User: What is the target, and where does the binder sit on it?

Target sequence: MEPLQITEEIQNWMHKAFQMAQDALNNGEVPVGCLMVYGNQVVGKGRNEVNETKNATQHAEMVAIDQVLDWCEMNSKKSTDVFENIVLYVTVEPCIMCAGALRLLKIPLVVYGCRNERFGGCGSVLNVSGDDIPDTGTKFKCIGGYQAEKAIELLKTFYKQENPNAPKSKVRKKE

Starting binder sequence: QNVKERLQEILEEAREEAKKEEELLKLTLELMERFKGAFLNLYEAGRFTREEILKYFEGHMMIAVRVVRILKRMQ

Backbone model:
């Protein structure tokens, strides 16, 4: 039952990640949500905080990592052991720098929704997850494309709200 | 009880910490160098304007600073 059971677990955790993405959208933030799951428990969660970075989609994972570290301290767990047994569920493919962090943490598995065509580090721009990079943590497995259309719709909705007075024109360069 | 020995231990601990930070920073910067190349390729392919490329690269540098701080916190 491993293939079917894994799919159901992915569905449940990704549903929660999408709820966080929706919460981000409702609060005027880029709709990226993520969960870091240790065993059967969420030990870190993050959504984008659009404040200091121009690429807010890269912040959800970093927020979640901070929470995992806090959780480890509160529960007297060794953080390296915890991260090595985490699955990251995120609505958008991690960017290159976030993928680098995940690799250095030795997280074994990342499940994502849509690709990050502009900055993705799990295959779209660089393959940080799978490349042979000396002294850079451990490769991790990616399962992508899960409900990608939903993730894309959330992103499109956000960018439409961000510029509500501009009519949606065809994408074309006049000059 | 030996103050001289304890002071030496403090210095040795600080040197080990500095080595760990340097290694983490080196690895993070190596990833940023690969990212720079990918950004240039995307710019040359018409995926980004000049202003977008620079703005997004600054955003990724800010994430790199956070990455170094997080990894230091683990050790």

Advisor: The target is tRNA-specific adenosine deaminase 2. Its site combines helical residues, including M62, L69, M97 and L104, with loops carrying F119 and L126, and offers acidic groups at D66, D70, E73 and D131. The 75-residue minibinder meets it mainly through its second and third helices. All structures and binding effects here come from computation rather than measurement.

User: How does the first trial, F35P/R73F in the binder, fare?

Advisor: The calculation disfavors it. Originally, binder F35 rests against target I96 and F119, while R73 forms salt bridges with target D70 and E73. The variant has no reliably predicted placement. Proline may disrupt the helix, and phenylalanine cannot pair with acids, but neither substitution can be blamed alone.

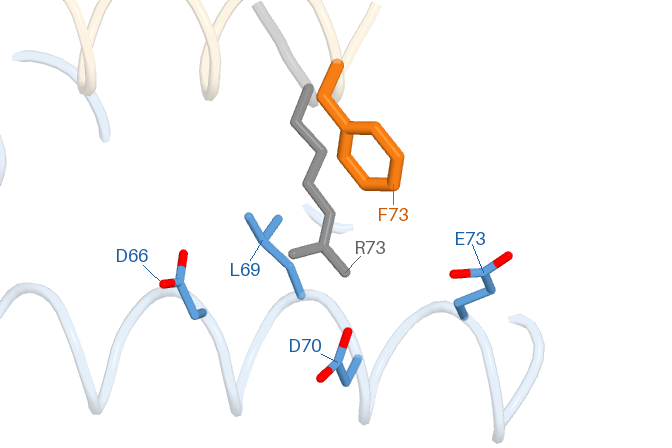
R73F is shown with target D66, L69, D70 and E73, with the old side chain gray, the new one orange and target residues blue. Dashes in these pictures mark polar contacts in a single prediction; the discussion ignores those that don't recur across predictions.

User: What about Y56E?

Advisor: It is strongly favored and becomes the parent sequence, the design that subsequent substitutions build on. Glutamate touches target F119, as tyrosine did. Elsewhere, binder F35, L42 and M62 gain contacts with target L126, F119 and T57, respectively. A smaller, acidic side chain may suit the neighborhood of target R118, although it forms no salt bridge.

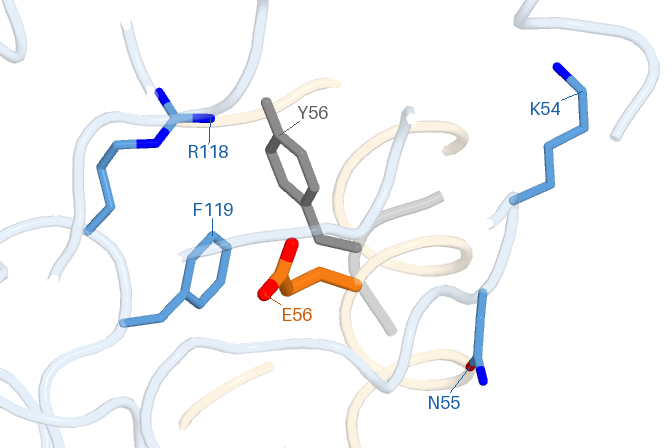
Y56E is shown with target K54, N55, R118 and F119.

User: What happens with T28M/R73T?

Advisor: The pair is disfavored. Binder residue 28 trades a glancing contact with target L104 for packing against M97, while threonine at 73 gives up target L69 and the salt bridges to D70 and E73. Lost charge pairing is a plausible cost, though this trial does not isolate it.

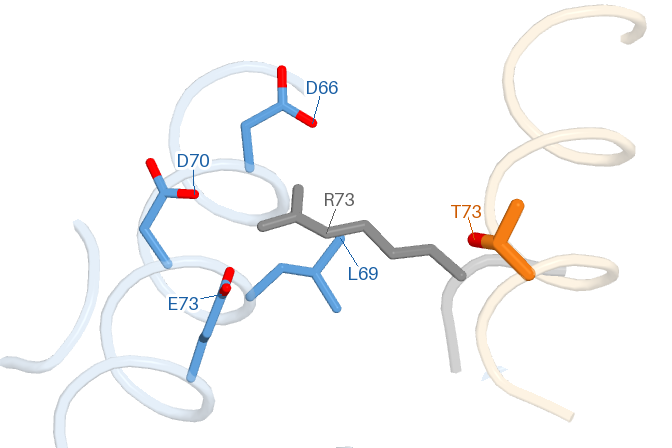
R73T is shown with target D66, L69, D70 and E73.

User: And F39V?

Advisor: The calculation disfavors it. Binder F39 lies against target I96 and F119, whereas valine only grazes F119. Binder F35 shifts from target L126 to F119, and binder L42 loses F119. Valine is probably too short to cover this hydrophobic patch.

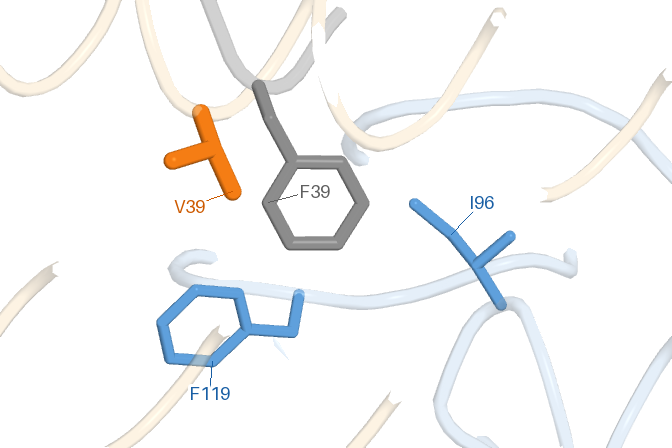
F39V is shown with target I96 and F119.

User: How does F35A do?

Advisor: It is favored by a large margin and joins the parent sequence. Phenylalanine contacts target I96, M97, L126 and V128, while alanine merely brushes I96, M97 and L126. However, binder L31 gains target G100 and L104, and E30 gains target I133, although binder L27 loosens from L104. Removing bulk may let the helix settle better against the target.

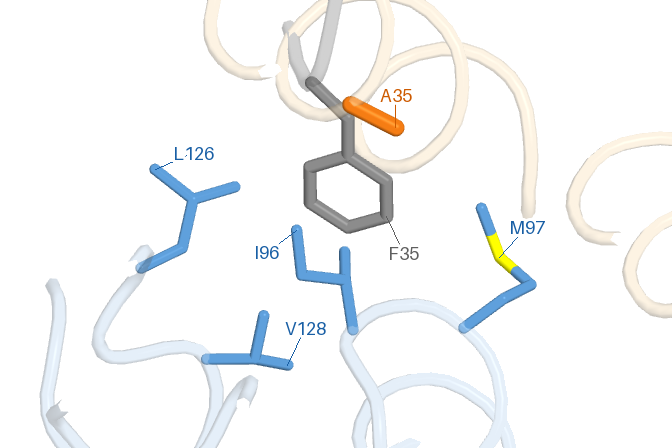
F35A is shown with target I96, M97, L126 and V128.

User: What does L27K/L31F do?

Advisor: The calculation is essentially indifferent, so the parent sequence stays. Binder residue 27 remains peripheral. Phenylalanine at 31 keeps leucine's target partners and adds R103 and I133, but binder R34 loses its hydrogen bond to the target D132 backbone, and L42 loses target V125. The gains and losses may cancel.

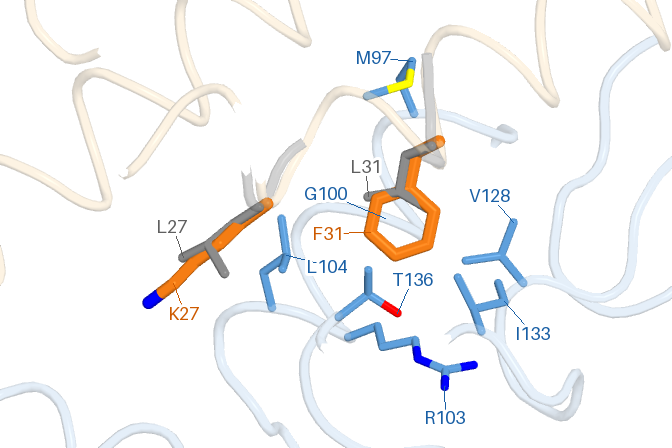
L27K/L31F is shown with target M97, G100, R103, L104, V128, I133 and T136.

User: What about E56K?

Advisor: Lysine is disfavored, so glutamate stays. It keeps the contact with target F119 and even adds hydrogen bonds to the backbone of target K174 and E175, so contacts alone do not explain the result. Glutamate outranks both tyrosine and lysine, suggesting a preference for negative charge here.

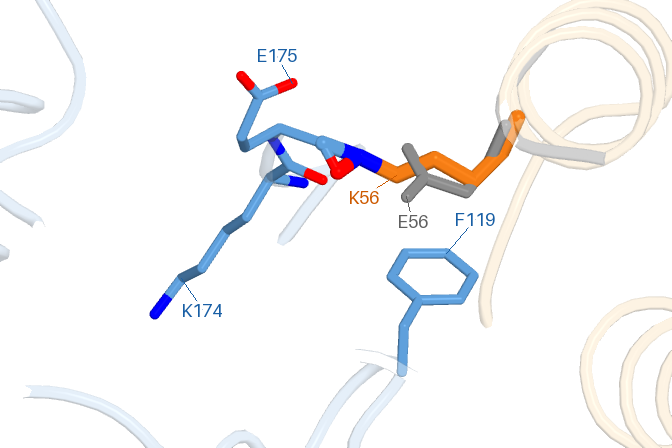
E56K is shown with target F119, K174 and E175.

User: How does L27K/E30P compare?

Advisor: The calculation favors it, and both substitutions carry forward. Binder residue 27 still only skims the target, and proline touches target I133 more lightly than glutamate did. Meanwhile, binder T28 gains target L104, and R34 gains a salt bridge with target D131. The benefit may come from subtle repositioning of the helix, but neither substitution is tested alone.

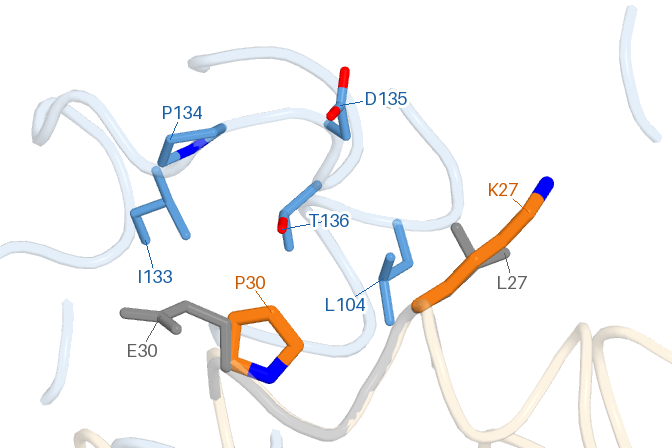
L27K/E30P is shown with target L104, I133, P134, D135 and T136.

User: And T49I/E51G?

Advisor: It is strongly disfavored. Neither binder position has a stable target contact before or after. Binder T28 and L31 lose target L104, and R34 loses its bridge to target D131, although E52 and H60 gain target R118 and F119, respectively. Threonine can cap a helix and glycine adds flexibility, so the pair may unsettle the start of the third helix.

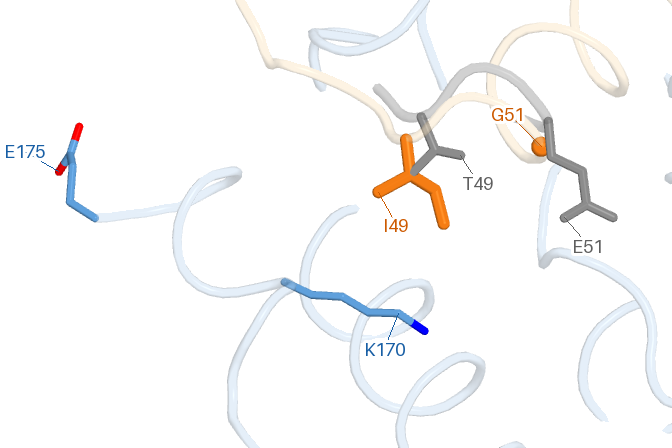
T49I/E51G is shown with target K170 and E175.

User: What happens with E51K?

Advisor: It is about neutral and is not kept. Neither glutamate nor lysine engages the target steadily, suggesting that charge matters little at this position.

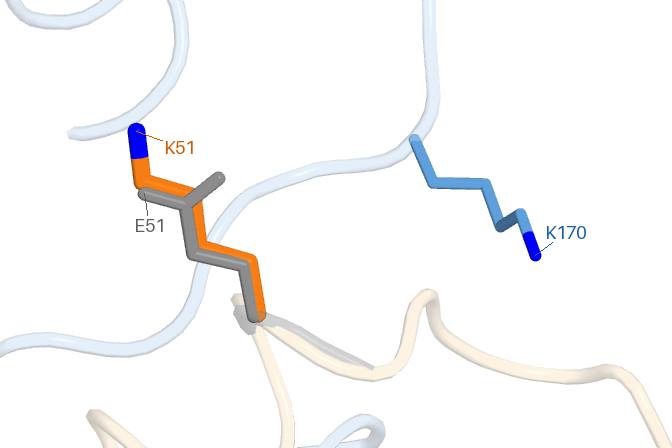
E51K is shown with target K170.

User: How does H60V/I63F fare?

Advisor: The calculation disfavors it heavily. Valine retains target M97 but loses histidine's contacts with C95 and I96. Phenylalanine adds target C98 to isoleucine's partners, T57, H59, M62 and M97. Binder T28, L31 and L42 all lose contacts, so the larger ring may push the neighboring helix away, though valine could also contribute.

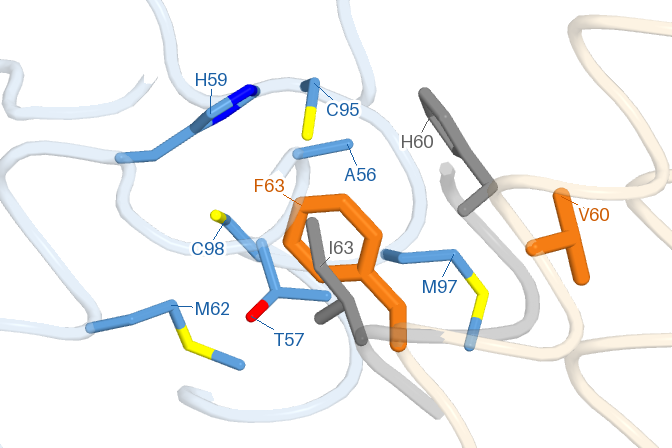
H60V/I63F is shown with target A56, T57, H59, M62, C95, M97 and C98.

User: What about A64T?

Advisor: This substitution is disfavored. Both side chains meet target M97, while binder L31 gains target V128 and T28 loses target L104. Threonine's branched, polar side chain may suit this helical position against methionine less well than alanine does.

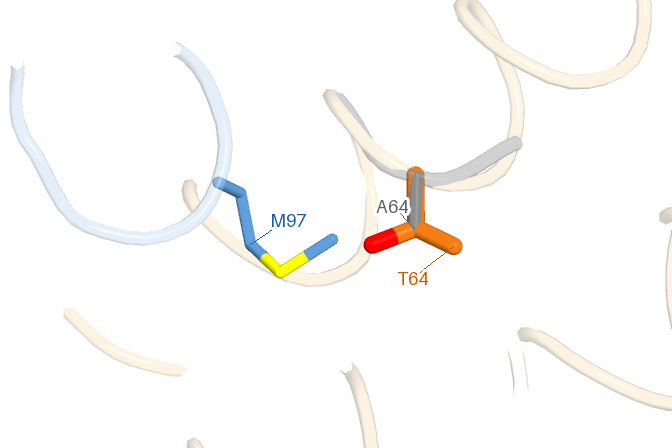
A64T is shown with target M97.

User: What does K27M/R66N do?

Advisor: The calculation disfavors the pair. Methionine makes fuller contact with target L104. Asparagine still touches target T57 and M62, but loses arginine's hydrogen bonds to T57, Q58 and M62 and its salt bridge with target D66. Binder R69 picks up that acid, which probably cannot replace the whole network.

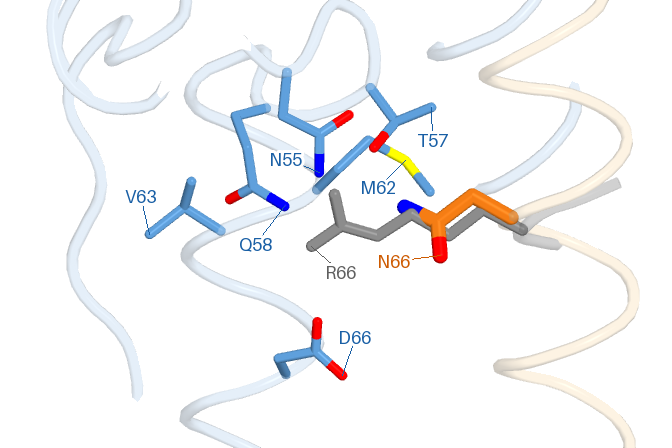
R66N is shown with target N55, T57, Q58, M62, V63 and D66.

User: And E22P/H60S?

Advisor: It is favored and becomes the parent sequence. Binder residue 22 makes no lasting target contact in either form. Histidine at 60 sits against target C95, I96 and M97, whereas serine scarcely reaches M97, and binder L31 gains target V128. Serine may relieve crowding, but its effect cannot be separated from the proline's.

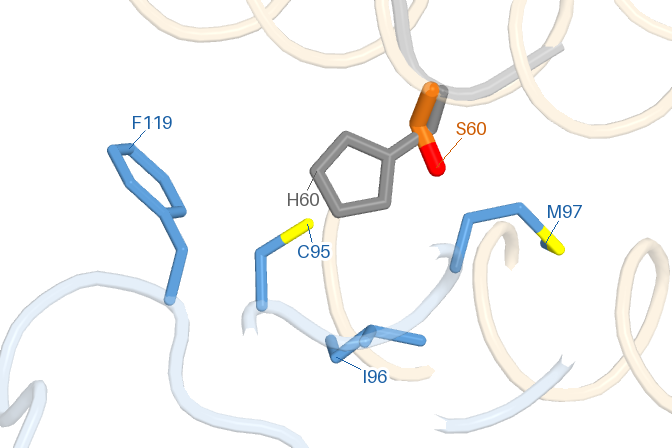
H60S is shown with target C95, I96, M97 and F119.

User: How does F39Y/M74I compare?

Advisor: It comes out about level, leaving the parent sequence unchanged. Tyrosine keeps target F119 and adds I96. Isoleucine retains target T80 but loses methionine's reach to L69, S79, F83 and L105. Binder L71 gains target L104, while R66 loses its hydrogen bond to the target T57 backbone. These changes may offset one another.

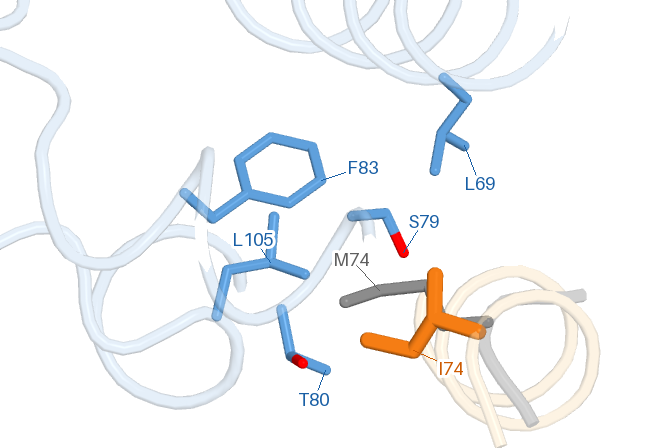
M74I is shown with target L69, S79, T80, F83 and L105.

User: Which design ranks best overall?

Advisor: The one carrying E22P/L27K/E30P/F35A/Y56E/H60S. The calculation strongly favors it over the start, and its interface is confidently predicted.

Final binder sequence: QNVKERLQEILEEAREEAKKEPELLKKTLPLMERAKGAFLNLYEAGRFTREEILKEFEGSMMIAVRVVRILKRMQ

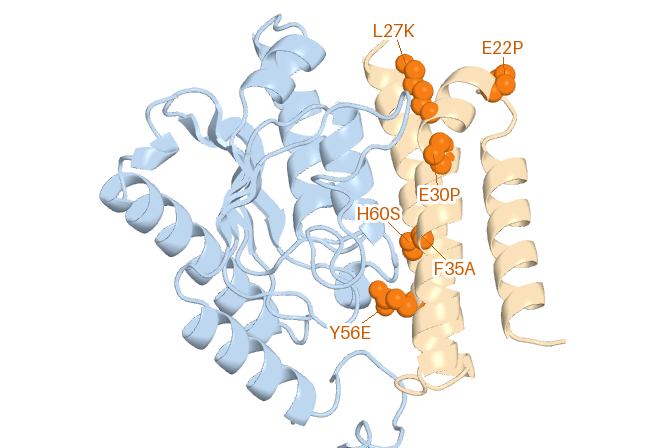
The final complex is shown with the target pale blue, the binder pale orange and side chains that differ from the start as orange spheres.

User: What does this target want from a binder?

Advisor: The predictions favor a hydrophobic face supported by arginines. Binder L31 covers target M97, G100 and L104, while binder F39, L42 and F48 gather around target F119, with an aromatic ring apparently preferred at 39. Along the third helix, binder I63, V67, I70 and M74 supply nonpolar contacts. Binder R34 pairs with target D131, R66 with target D66, and R73 with target D70 and E73.

More contact is not always favored. The predictions prefer alanine at binder positions 35 and 64 and glutamate at 56, and they favor serine at 60 together with E22P. They argue against valine at 39, lysine at 56 and threonine at 64. Paired substitutions also caution, less specifically, against replacing R66 or R73, enlarging I63, or disturbing the start of the third helix. Proline needs judging by position: it appears in favored pairs at 22 and 30, but in a disfavored pair at 35, within the binding face.